Designing a minibinder against Peptoclostridium cell division protein ZapA

Target sequence: MGIKITNELVKFVYLNTPDKCAVERELDRLYDIISNNLSKAKSVRDLKNAQSDFDMLMQISEVLKLRGDFESDEIDKYIQKSSVLIEKLEIKREYIRRKRSYSGIYIYA

Starting binder sequence: SNLLSAEEIWEIIRQLVRPVFDLIQKKNEGLPGEMSPEELIAAIEKIKKEAEKQGNPYGVKGAEMLLEEVRKV

All structures here are computed, and every gain, loss or lack of change in binding is a prediction rather than a measurement.

1. Problem: The starting binder is the first parent, the best design so far. Its Val17, in helix 1, rests against target Leu9, Val13 and Met56, while Pro32, in a loop, grazes target Arg45. What does p.Val17Tyr + p.Pro32Trp do? Solution: The design is predicted to bind far worse, with no reliable placement on the target. Tyrosine may be too large for the hydrophobic space around valine, though losing the loop's proline could also matter.

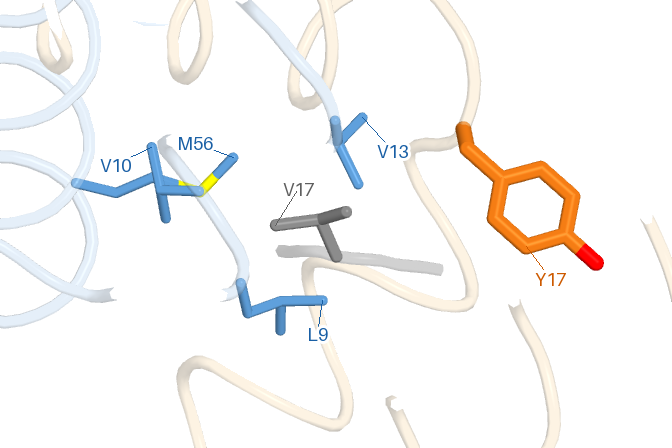
The binder's p.Val17Tyr, overlaid on the parent's pose near target Leu9, Val13 and Met56, with the old side chain gray, the new one orange and target residues blue. Each close-up shows one of several predicted models, with close polar atoms joined by dashes; the text counts only contacts that most of the models share.

2. Problem: Binder Asp22 in helix 1 brushes target Ser52, and Leu66 in helix 3 lies against target Leu9. How does p.Asp22Thr + p.Leu66Asn fare? Solution: The pair is predicted to be severely damaging, leaving the binding position uncertain. A polar amide is probably a poor partner for target Leu9, but neither mutation is tested alone.

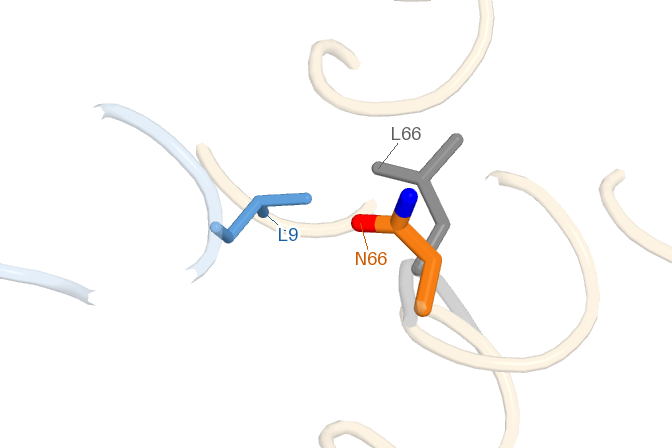
The binder's p.Leu66Asn, overlaid on the parent's pose beside target Leu9.

3. Problem: Binder Arg14 in helix 1 contacts target Val13, Tyr14 and Thr17, and hydrogen-bonds to that threonine. What follows from p.Arg14Lys? Solution: Predicted binding is far worse, and no dependable complex emerges. Lysine keeps the positive charge, so the site likely needs arginine's reach or its flat, hydrogen-bonding guanidinium group.

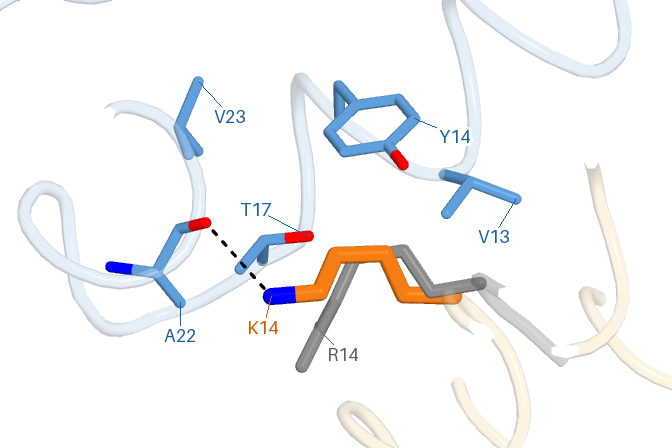
The binder's p.Arg14Lys with target Val13, Tyr14 and Thr17.

4. Problem: Binder Val17 meets target Leu9, Val13 and Met56, and Lys26, further along helix 1, hydrogen-bonds to target Asn49. What is the effect of p.Val17Ala + p.Lys26Leu? Solution: This design is predicted to bind much worse and cannot be placed with confidence. Alanine may leave a hydrophobic gap, and leucine's side chain cannot make the hydrogen bond. Either could be responsible.

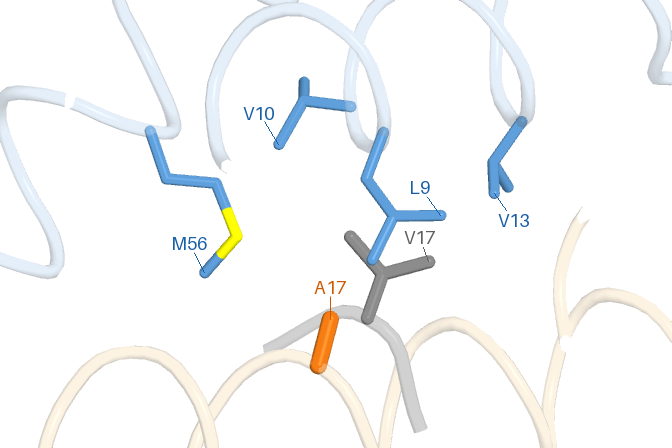
The binder's p.Val17Ala among target Leu9, Val10, Val13 and Met56.

5. Problem: What happens with p.Val17Phe alone, at the binder position touching target Leu9, Val13 and Met56? Solution: The mutation is predicted to be highly damaging, with no trustworthy bound arrangement. Phenylalanine is hydrophobic too, which points to size and shape: its ring probably does not fit where valine does.

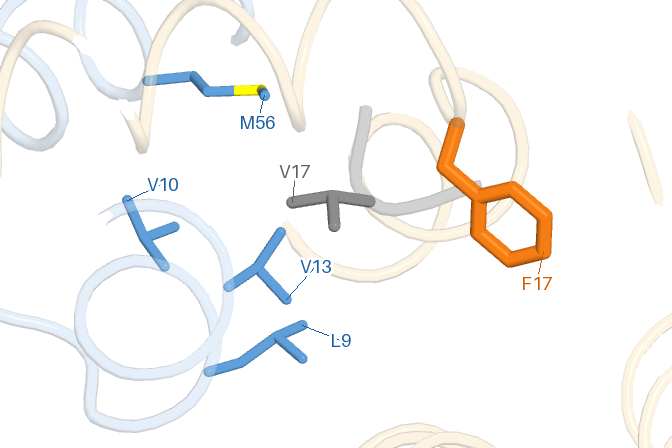
The binder's p.Val17Phe, overlaid on the parent's pose near target Leu9, Val13 and Met56.

6. Problem: Binder Phe21 in helix 1 covers target Val10, Asp55, Met56 and Gln59, while Lys26 bonds to target Asn49. How does p.Phe21Ser + p.Lys26Tyr compare with the parent? Solution: It is predicted to bind far worse, and its position is unresolved. Small, polar serine likely gives up hydrophobic contact with target Met56, although the tyrosine may share the blame.

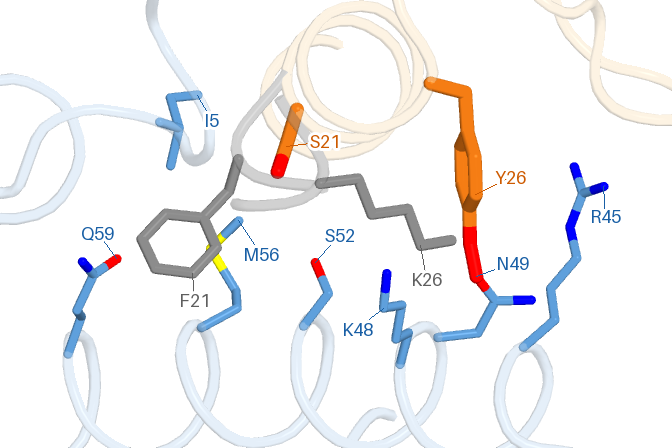
The binder's p.Phe21Ser + p.Lys26Tyr near target Lys48, Asn49, Ser52 and Met56.

7. Problem: Binder Lys61 in helix 3 leans on target Phe12, and Val17 contacts target Leu9, Val13 and Met56. What comes of p.Val17Phe + p.Lys61Leu? Solution: Much worse binding is predicted, again without a credible complex. Phe17 is enough to do this in design 5, so the result shows only that Leu61 does not rescue it.

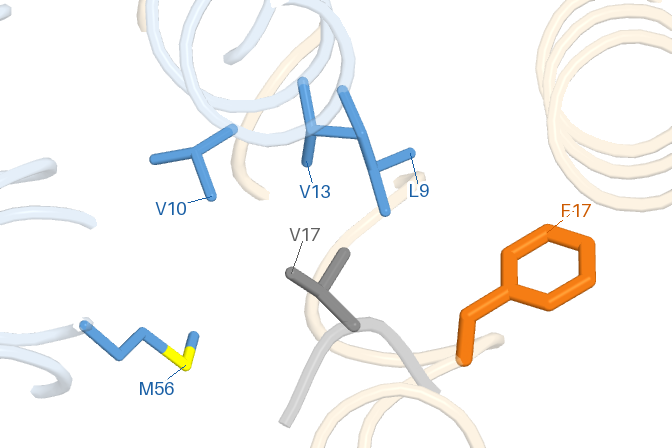
The binder's p.Val17Phe, overlaid on the parent's pose beside target Leu9, Val10, Val13 and Met56.

8. Problem: Binder Glu29, at the end of helix 1, forms a salt bridge with target Lys48. What does p.Glu29Lys change? Solution: The reversal is predicted to be very damaging, and the binder finds no settled position. With target Arg45 also nearby, attraction to a positive patch probably turns into repulsion.

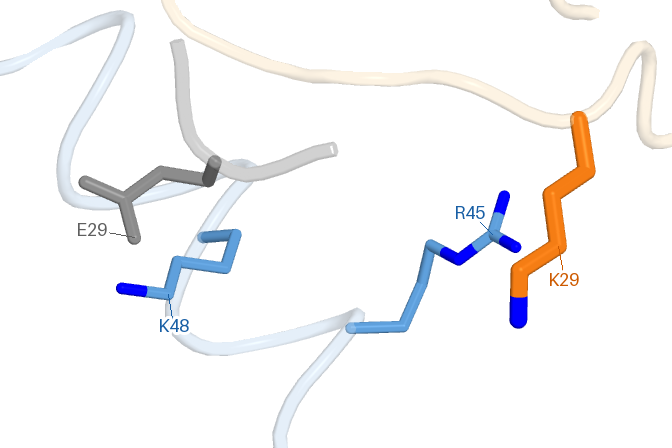
The binder's p.Glu29Lys, overlaid on the parent's pose near target Arg45 and Lys48.

9. Problem: Binder Glu50 in helix 2 makes no lasting contact with the target. How does p.Glu50Ala fare? Solution: It is predicted to bind better and becomes the parent. Ala50 also stays clear of the target, and binder Lys26 loses its packing against target Asn49, so the contacts do not explain the gain. Alanine's preference for helices might steady the binder's fold.

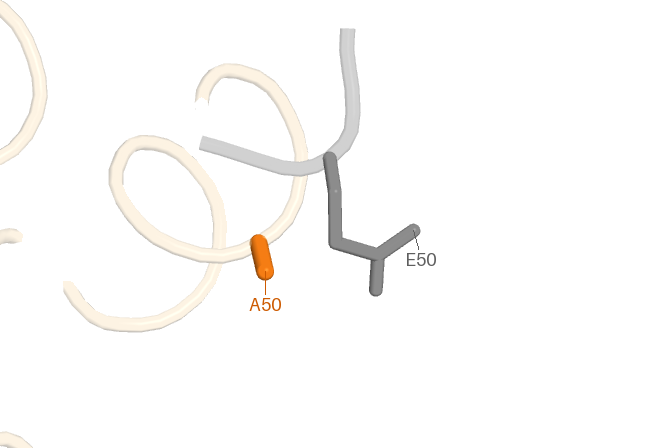
The binder's p.Glu50Ala, with no target residue close enough to draw.

10. Problem: In helix 3, binder Met65 sits against target Leu9 and Phe12, and Lys72 against target Ile5. What results from p.Met65Tyr + p.Lys72Met? Solution: The design is predicted to bind far worse, with no reliable docking. A rigid ring may fit less well than flexible methionine, but the change at 72 could also contribute.

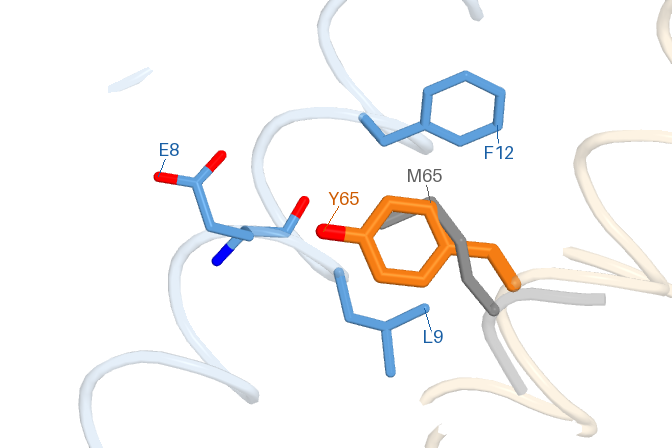
The binder's p.Met65Tyr with target Glu8, Leu9 and Phe12.

11. Problem: Binder Lys61 touches target Phe12, and Glu69, also in helix 3, now touches target Ile5. What is expected of p.Lys61Leu + p.Glu69Ile? Solution: Together they are predicted to be strongly damaging. Leu61 keeps the contact with target Phe12, and Ile69 reaches target Ile5 and Leu9. The binder shifts, however: its Val17 gains contact with target Leu9 while its Trp10 loses target Pro18. The added hydrophobic contact may come at the expense of the overall fit.

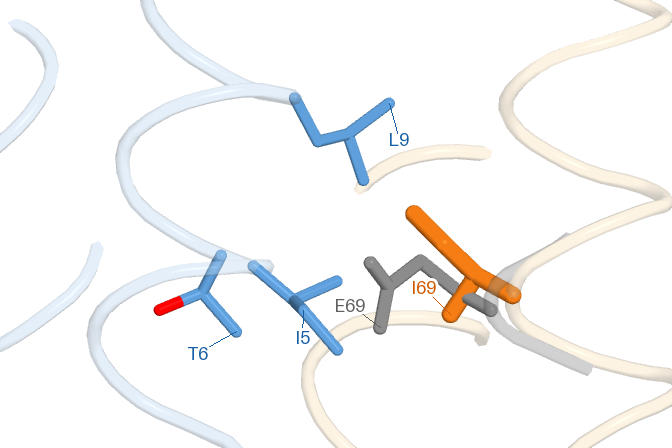
The binder's p.Glu69Ile with target Ile5, Thr6 and Leu9.

12. Problem: In the current parent, Gln25 in helix 1 only skims target Lys48 and Ser52, and Glu69 contacts target Ile5. What does p.Gln25Trp + p.Glu69Asn do? Solution: The pair is predicted to be advantageous, and both mutations are carried forward. Trp25 spreads over target Ile3, Gln51, Ser52 and Asp55. Asn69 meets target Ile5 and Leu9 and hydrogen-bonds to the backbone of target Thr6. Binder Asp22 also gains a hydrogen bond to target Ser52, and binder Lys26 regains its packing with target Asn49. Fuller contact at either site could account for the gain.

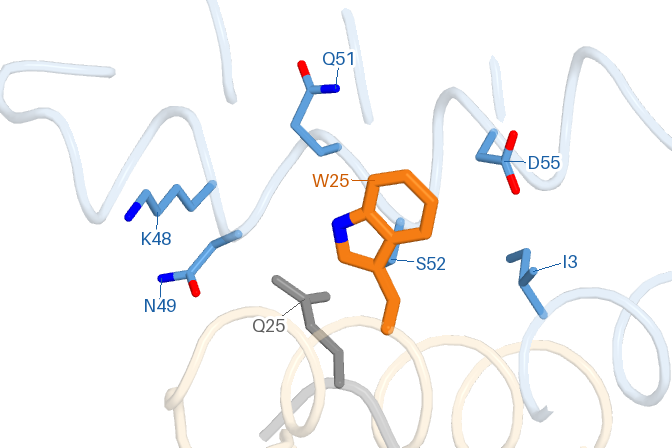
The binder's p.Gln25Trp near target Ile3, Gln51, Ser52 and Asp55.

13. Problem: Binder Ile24 in helix 1 lies against target Gly2, while Asn69 touches target Ile5 and Leu9 and bonds to the target's Thr6 backbone. How does p.Ile24Ala + p.Asn69Gln fare? Solution: Binding is predicted to be far worse, and the complex is uncertain. Alanine removes hydrophobic bulk, and glutamine's extra carbon may misplace the amide. Their effects cannot be separated.

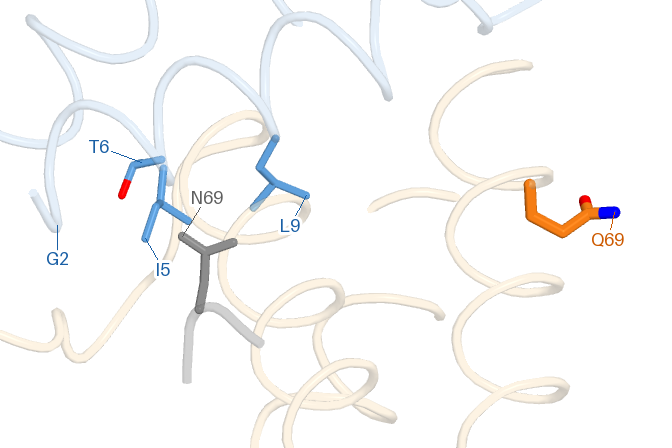
The binder's p.Asn69Gln, overlaid on the parent's pose near target Ile5, Thr6 and Leu9.

14. Problem: Binder Phe21 now contacts target Thr6, Val10, Ser52, Asp55, Met56 and Gln59, while Gly62 in helix 3 just reaches target Leu9 and Phe12. What follows from p.Phe21Ile + p.Gly62Ala? Solution: This design is predicted to bind better and is the new parent. Ile21 keeps only target Thr6 and Met56, and Ala62 settles against target Phe12. The binder loses the hydrogen bonds from its Asp22 and Asn69, along with Lys26's packing on target Asn49. Alanine may stiffen the helix and fill a gap, or isoleucine may fit more comfortably, but neither is isolated.

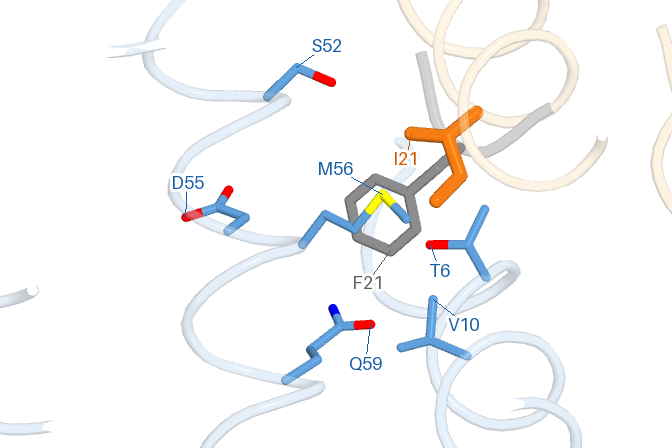
The binder's p.Phe21Ile with target Thr6, Val10, Ser52 and Met56.

15. Problem: Binder Ala6 in helix 1 has no persistent target contact, and Trp25 now rests only on target Ser52. What is the effect of p.Ala6Ser + p.Trp25Glu? Solution: Better binding is predicted, so the parent takes on both mutations. Ser6 lightly touches target Pro18, and Glu25 hydrogen-bonds to target Ser52. That bond may be worth more than a large ring making little contact, though the serine could help too.

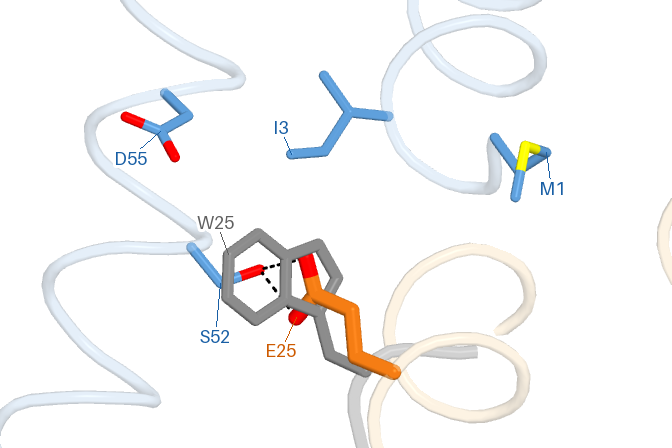
The binder's p.Trp25Glu near target Ile3, Ser52 and Asp55.

16. Problem: Binder Lys49 in helix 2 has no regular target partner, whereas Tyr58 in helix 3 lies against target Phe12 and Asn16. What does p.Lys49Ala + p.Tyr58Asp do? Solution: The pair is predicted to be tolerated, binding about as well as the parent, which is retained. Ala49 remains out of contact, Asp58 only grazes the tyrosine's partners, and binder Arg18 loses its packing against target Asp53. The ring at 58 seems dispensable, unless Ala49 offsets its loss.

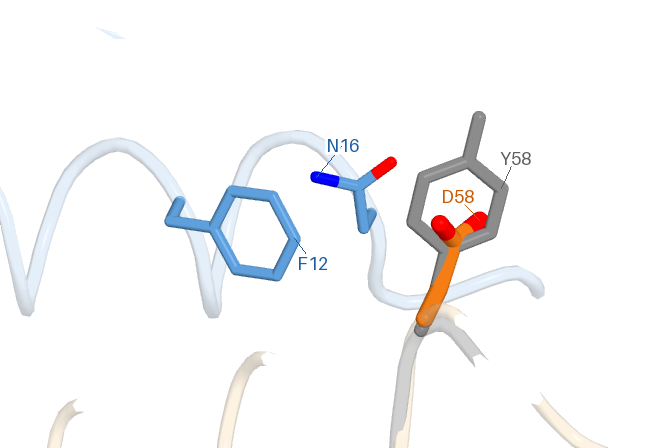
The binder's p.Tyr58Asp with target Phe12 and Asn16.

17. Problem: Binder Ile21 contacts target Thr6 and Met56, and Glu29 now forms its salt bridge with target Arg45. How does p.Ile21Leu + p.Glu29Asp compare? Solution: It is predicted to bind far worse, with no convincing placement. Both mutations preserve the chemistry, so geometry is the likely cause: leucine branches differently, and aspartate may be too short for the bridge.

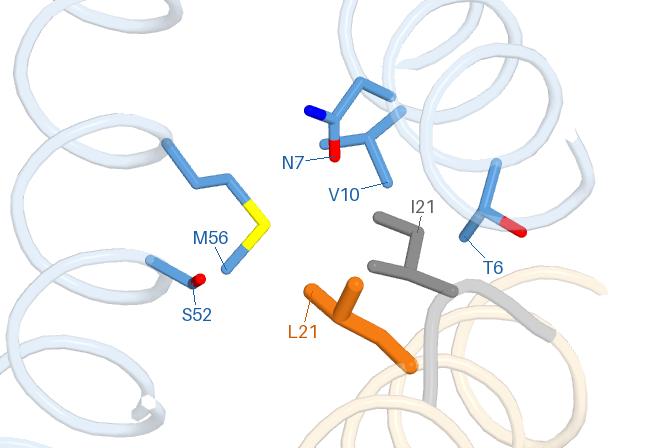
The binder's p.Ile21Leu, near target Thr6, Val10 and Met56.

The best design overall is design 15, carrying p.Ala6Ser + p.Phe21Ile + p.Gln25Glu + p.Glu50Ala + p.Gly62Ala + p.Glu69Asn relative to the start. It is predicted to bind far better than the starting binder, with a confidently modelled interface.

Final binder sequence: SNLLSSEEIWEIIRQLVRPVIDLIEKKNEGLPGEMSPEELIAAIEKIKKAAEKQGNPYGVKAAEMLLENVRKV

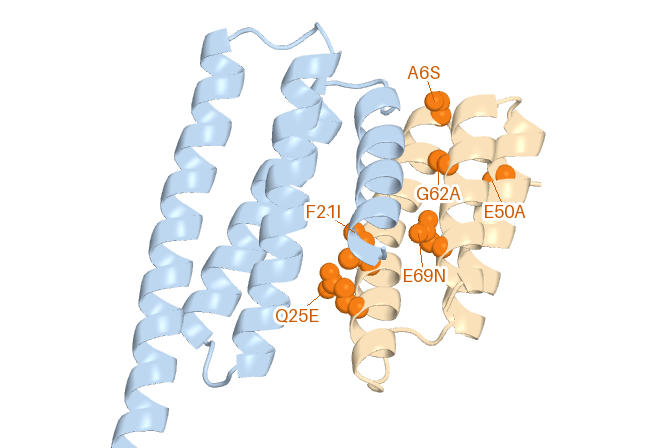
The whole final complex, with the target pale blue, the binder pale orange and side chains that differ from the start as orange spheres.

For this target, the predictions favor a closely fitted hydrophobic center. In binder helix 1, Trp10, Ile13 and Val17 gather around target Val13, while compact, branched Val17 and Ile21 meet target Met56. In binder helix 3, Lys61, small Ala62, flexible Met65 and Leu66 cover target Leu9 and Phe12. Around this center they favor long polar side chains on the binder: Arg14 bonding to target Thr17, Glu25 to target Ser52, and salt bridges from Glu7, Arg18 and Glu29 to target Arg25, Asp53 and Arg45, respectively. Of these, only positions 14, 17 and 29 are tested by single mutations.

The clearest things to avoid in the binder are a bulky ring at 17, lysine in place of Arg14 and a positive charge at 29. Paired mutations also suggest caution with polar residues at 21 or 66, a ring at 65 and small changes of shape at 21, 29 or 69. More contacts do not always mean better predicted binding, and a position away from the interface, such as binder residue 50, can still improve it.